Designing a minibinder against flagellar protein FliT

FliT from a Vulcanimicrobiota bacterium poses a problem of mixed chemistry. Its long, mostly helical site interleaves hydrophobic side chains with acidic and basic ones, and a binder must suit both. The starting minibinder has 63 residues. All structures and binding outcomes here are computed predictions, not measurements.

Target sequence: MLPSDSPARSAALAEIGALESSCAELEAALQEHDWERLDTAIGTARRITHALEKELEREDLDRDEAFDDFVRERLERIHAIRDRQIVRLSAYHEELGERLKTFVKFKAYARSIGANSIPPRRAGLDSQQ

Starting binder: MSRRRRWRRSPRGRAIRAELAKPRAEARRLRPILRGNKVISYAMLIQLFGLDPDGPAIRKLLA

Modelled complex:
């Protein structure tokens, strides 16, 4: 049974729901490699967690063991998802590093064989800035 | 002792507070990773387009 009939419980449960939604936001940012969106989502999760902490420490919160167990289980589920997302992000960070090394090697090789290719430049447009 | 103090010291309260600490710790772990990803992405753009790595355009992007 969801304890949704008191204002203090409702506020806490709303913050947990928002934190669950932030997992979806983080997932979307990760799928798109949108680093700014990912950074924003992490900051949002921190703010929600801070607000939840304040709600859970209210003197007027009518809590019992069932409520505490429900909150803990949802938070554990949320953080299990986030742990998996962090593993994927770390793996991608390693991959990005390897791509840069390969790109640097390729560019150095092209220079060493005297390639006549010049990096694309919009000199007329860029020089006007 | 207040209800809040009893709860904070209880096994259930401690478990919840441990979960609440994770997003801050995660953000601290993730910040250098995200910065590294941005830097690597910008480095590739610099090399691909021949941009001056110390130029005003790159400084603006990294600010």
């Amino acid at each position: 049974m969801l304890p949704s009939d008191s204002p203090a419980r409702s506020a806490a449960l709303a913050e947990i729901g928002a934190l669950e939604s932030s997992c979806a936001e983080l997932e979307a940012a990760l799928q798109e490699h949108d680093w700014e969106r990912l950074d924003t989502a992490i900051g949002t999760a921190r703010r929600i967690t801070h607000a939840l902490e304040k709600e859970l420490e209210r003197e007027d919160l009518d809590r019992d063991e069932a409520f505490d167990d429900f909150v803990r289980e949802r938070l554990e589920r949320i953080h299990a998802i986030r742990d998996r997302q962090i593993v994927r992000l770390s793996a991608y960070h390693e991959e990005l590093g390897e791509r840069l090394k390969t790109f640097v090697k390729f560019k150095a090789y092209a220079r060493s064989i005297g390639a006549n290719s010049i990096p694309p430049r919009r000199a007329g447009l860029d020089s006007q800035q | 002792m207040s209800r809040r103090r009893r709860w904070r010291r209880s096994p259930r309260g401690r478990a919840i507070r441990a979960e609440l600490a994770k997003p801050r710790a995660e953000a601290r772990r993730l910040r250098p990773i995200l910065r590294g990803n941005k830097v690597i992405s910008y480095a590739m753009l610099i090399q691909l387009f021949g941009l001056d790595p110390d130029g005003p355009a790159i400084r603006k992007l990294l600010a």

Substitutions are always in the binder, and each variant is compared with the parent, the best design so far.

1. Problem: What does E19L, in helix 2, do?

Solution: The predicted effect is positive, and this variant becomes the parent. Glutamate packs against target L75 and E76 and hydrogen-bonds to H79, but lies close to E76's negative charge. Leucine keeps these neighbours, bonds to H79 through its backbone and adds target R72. Relief of repulsion and better nonpolar packing probably help.

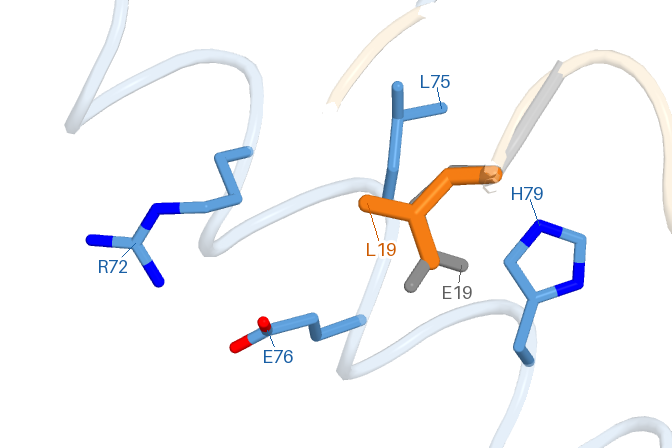
E19L beside target R72, L75, E76 and H79, with the old side chain gray, the new one orange and target residues blue. In every panel, a dashed line is a polar contact in that particular model; the description keeps to bonds found in a majority of the models.

2. Problem: How do L34H and M44W, both in helix 2, fare together?

Solution: Predicted binding is far weaker, so the parent stays. Binder L34 rests against target L38 and D39, and M44 against target L100, but the variant cannot be placed reliably. Histidine's polarity or tryptophan's bulk could be responsible.

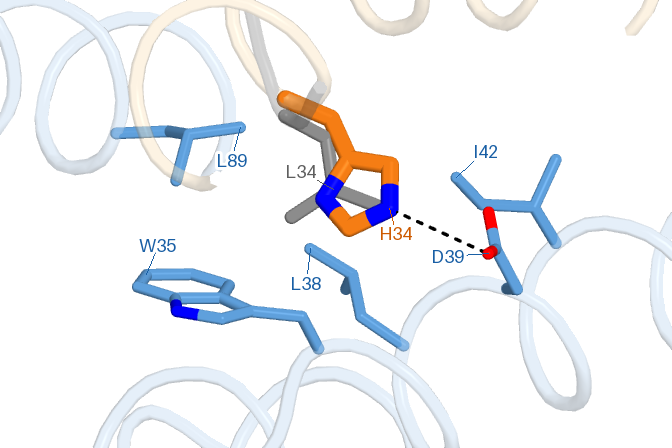
L34H with target W35, L38, D39, I42 and L89.

3. Problem: What follows from A15Y with I16W, early in helix 2?

Solution: The pair is far inferior by the score and is dropped. Binder A15 only grazes target R72, while I16 nestles against target D68, V71 and R72. No dependable binding arrangement emerges, perhaps because one or both rings crowd this surface.

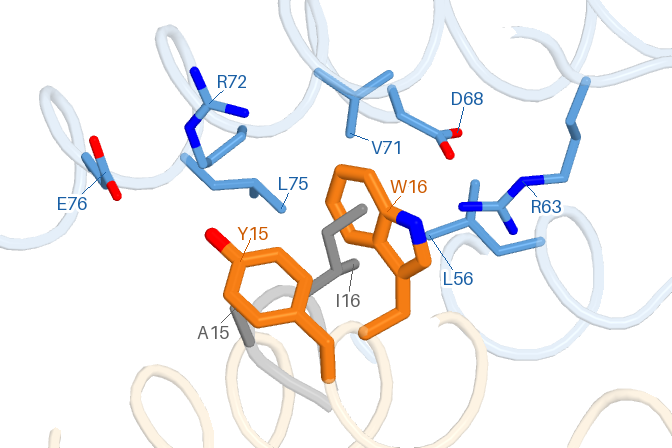
A15Y and I16W with target D68, V71, R72 and L75.

4. Problem: What happens with L19R?

Solution: The predicted effect is strongly negative, and leucine stays. Its fit against target R72, L75, E76 and H79 gives way to an uncertain placement of the binder. Arginine might pair with E76, but it also brings positive charge near R72 and suits L75 less well.

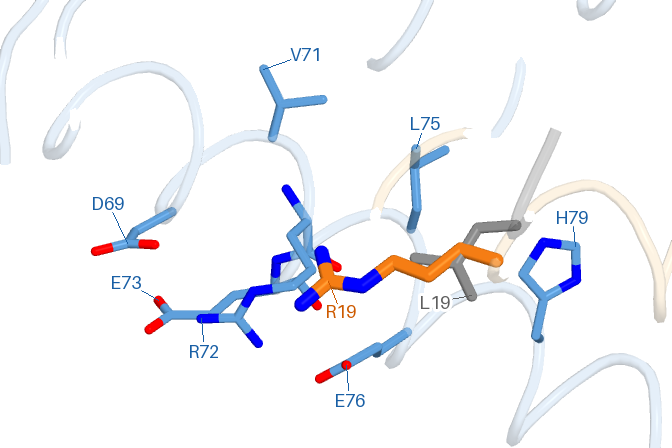
L19R overlaid on the parent's pose, near target R72, L75, E76 and H79.

5. Problem: How does L34F compare?

Solution: Predicted binding is about level, and the parent stands. Phenylalanine keeps target D39 and trades L38 for W35, I42 and L89. The binder shifts, however, and its N37 loses packing with target W35, H93 and L96. Gains and losses appear to cancel.

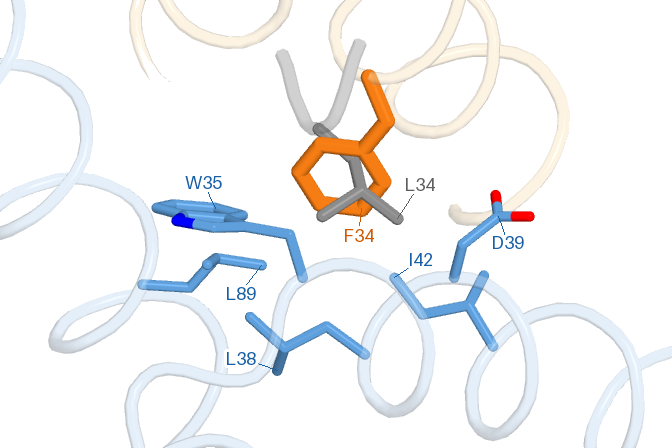
L34F among target W35, L38, D39, I42 and L89.

6. Problem: What does K60A, in helix 3, do?

Solution: The predicted effect is neutral, so it is not kept. Neither lysine nor alanine touches the target consistently, which likely explains the indifference.

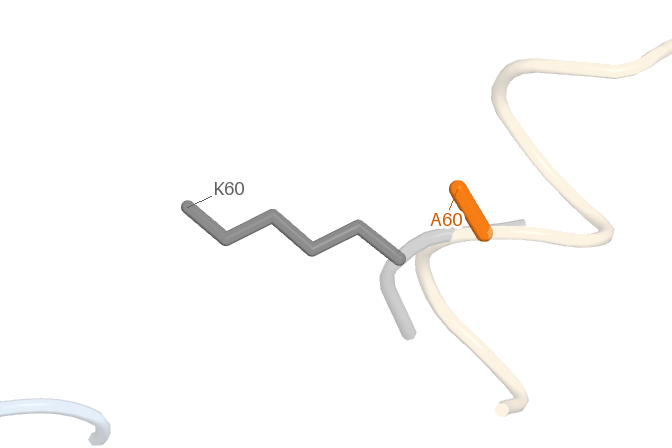
K60A with the old binder overlaid on the new pose and no target residue near enough to draw.

7. Problem: What comes of K22M, in helix 2?

Solution: This variant is far inferior by the score and is discarded. Lysine lies against target H79, whereas with methionine the binder finds no reliable position. Losing the charge may matter, but the contacts do not explain so large a drop.

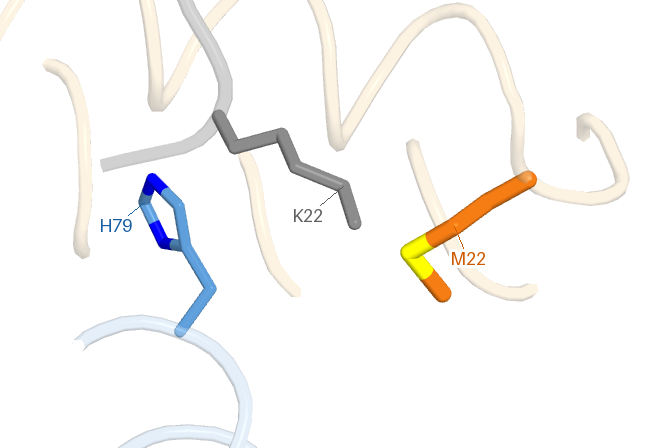
K22M overlaid on the parent's pose, beside target H79.

8. Problem: How does I16Y fare alongside N37P, further along helix 2?

Solution: Predicted binding is much weaker, and the parent remains. Binder I16 ordinarily meets target D68, V71 and R72, while N37 touches target W35 and L96 and hydrogen-bonds to H93. The variant's placement is uncertain. Tyrosine may be too large, or proline may disrupt the helix; the pair cannot tell us which.

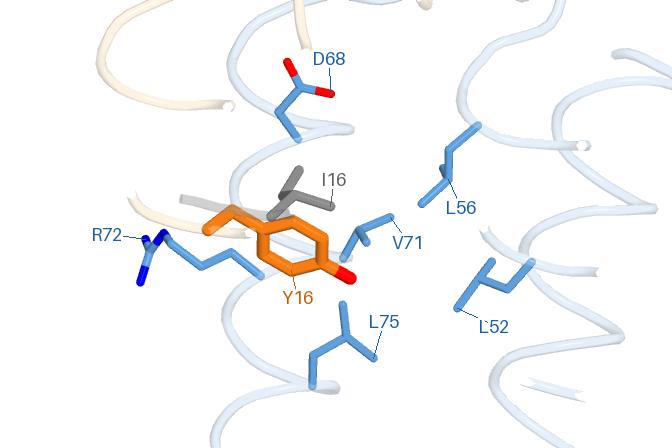
I16Y overlaid on the parent's pose, near target D68, V71, R72 and L75.

9. Problem: What does N37I do?

Solution: The predicted effect is strongly positive, making this the new parent. Isoleucine gives up asparagine's hydrogen bond to target H93 but still packs against W35, H93 and L96, and adds L89 and Y92. This aromatic, leucine-rich patch seems to prefer a nonpolar side chain that supports a helix.

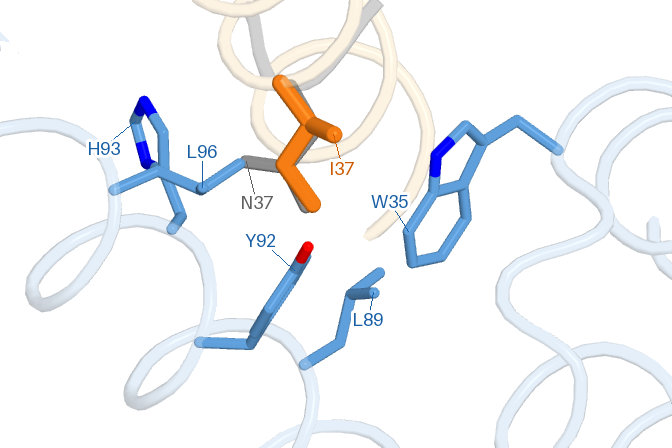
N37I among target W35, L89, Y92, H93 and L96.

10. Problem: What follows from the charge reversal R31E, in helix 2?

Solution: Predicted binding is essentially unchanged, and arginine stays. It forms a salt bridge with target D39 and leans on I42, while glutamate makes no lasting contact. Binder K38 picks up a bridge to D39, possibly compensating.

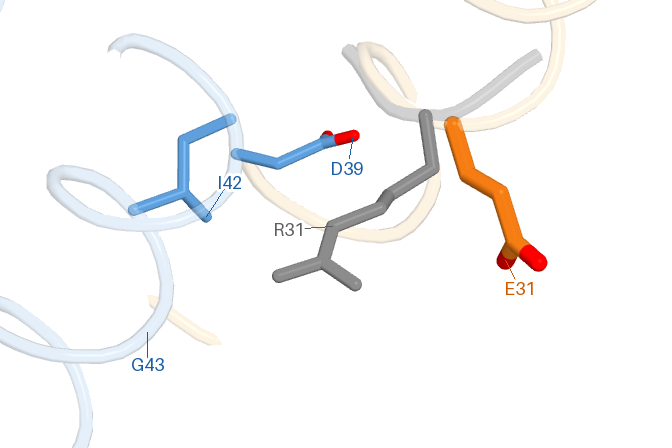
R31E near target D39, I42 and G43.

11. Problem: How does L19R fare in the current parent?

Solution: It is again far inferior by the score and is set aside. The binder sits differently, and arginine keeps none of leucine's contacts with target R72, L75, E76 and H79. With glutamate also inferior, this position appears to favor an uncharged side chain.

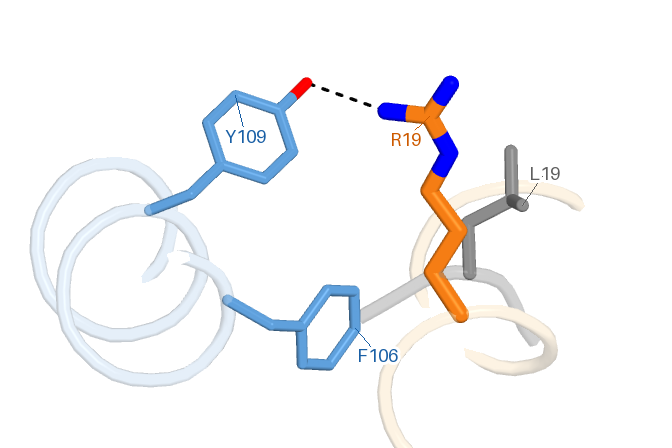
L19R with the old binder overlaid on the new pose, near target F106 and Y109.

12. Problem: What does R31N do?

Solution: The predicted effect is negligible, leaving the parent in place. Asparagine loses the salt bridge to target D39 and only brushes I42. Binder K38 again pairs with D39, suggesting that arginine's bridge is replaceable.

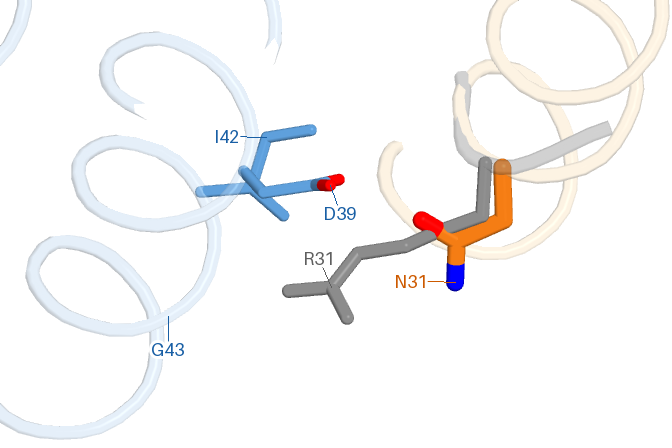
R31N near target D39, I42 and G43.

13. Problem: What comes of I40P, in helix 2?

Solution: Predicted binding is far weaker, so isoleucine is retained. It covers target L96, G97 and L100, whereas proline holds no stable contact. Proline probably both sacrifices hydrophobic packing and distorts the helix, since it cannot donate a backbone hydrogen bond.

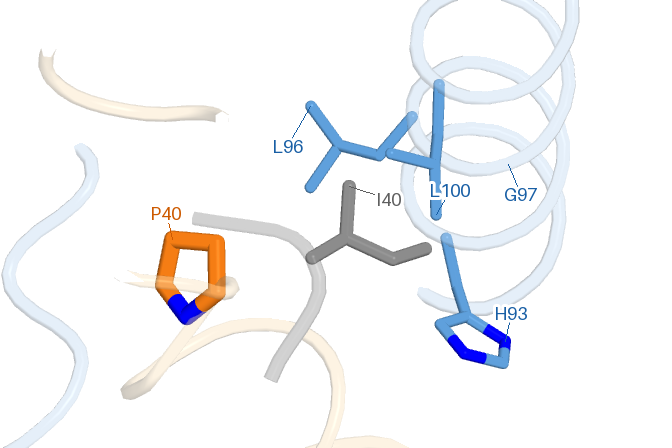
I40P with target H93, L96, G97 and L100.

14. Problem: How does L48H, late in helix 2, compare?

Solution: It ties roughly with the parent by the score and is not adopted. Leucine rests on target F103, which histidine scarcely reaches. This peripheral contact apparently contributes little.

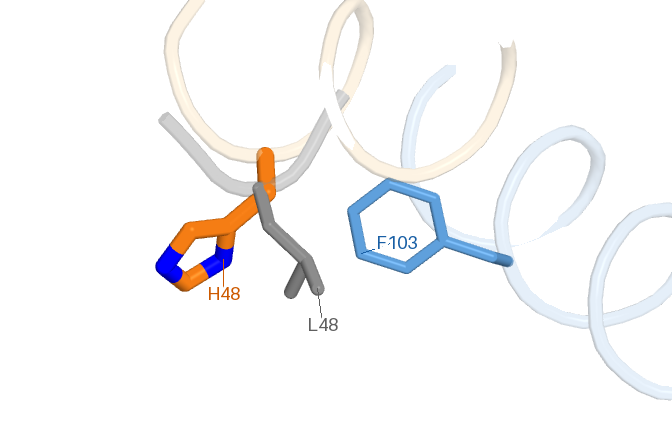
L48H beside target F103.

15. Problem: What happens when R4K, in helix 1, joins I33F, in helix 2?

Solution: The predicted effect is strongly negative, and neither is kept. Lysine still touches target E57 but loses arginine's salt bridge to E59. Phenylalanine meets target L89, S90 and H93, just as isoleucine does. The lost bridge or the larger ring could matter, but the contacts leave the size of the drop unexplained.

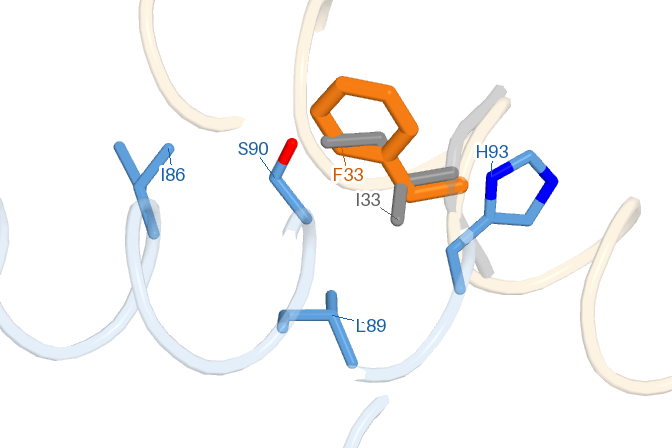
I33F with target I86, L89, S90 and H93.

16. Problem: How do P23L and L30A, both in helix 2, fare together?

Solution: The pair is superior by the score, and both are carried forward. Proline touches target R46, T49 and H79, while leucine meets I78 and H79. At binder position 30, alanine keeps target I42 but loses I86. Binder R24 also escapes the like charge of target R46 and settles against E53. Removing proline may regularize the helix and alanine may let it reseat, but neither substitution can be credited alone.

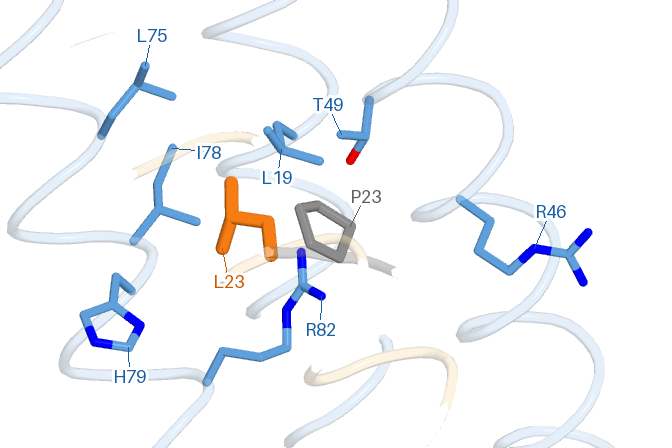
P23L with target R46, T49, I78 and H79.

The best design overall carries E19L, P23L, L30A and N37I. Its predicted binding is far stronger than the starting binder's, and its interface is modelled with confidence.

Final binder: MSRRRRWRRSPRGRAIRALLAKLRAEARRARPILRGIKVISYAMLIQLFGLDPDGPAIRKLLA

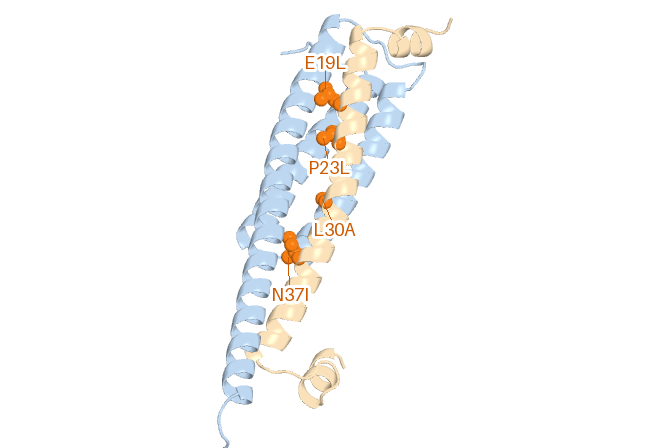
The final complex, with the target pale blue, the binder pale orange and side chains that differ from the start as orange spheres.

What, then, does FliT want? The predictions favor a long helix with aliphatic side chains along its binding face. The clearest cases are binder L19 by target L75, I37 by target W35, L89, Y92 and L96, and I40 by target L96 and L100. Binder I16, L23, A30, I33 and M44 extend this face, though none is tested alone. Charged partners complement the target's acidic patches: binder R4 pairs with target E59, R8 and R17 with E57, R12 with E65 and D69, and R24 with E53, though their individual worth is unknown. Binder positions 31, 48 and 60 tolerate the changes tried, and 34 accepts phenylalanine.

The predictions favor keeping binder K22 and avoiding charge at 19 and proline at 40. They also suggest caution with large rings at 15, 16, 33 and 44, histidine at 34, proline at 37 and lysine at 4, although that evidence comes only from paired substitutions.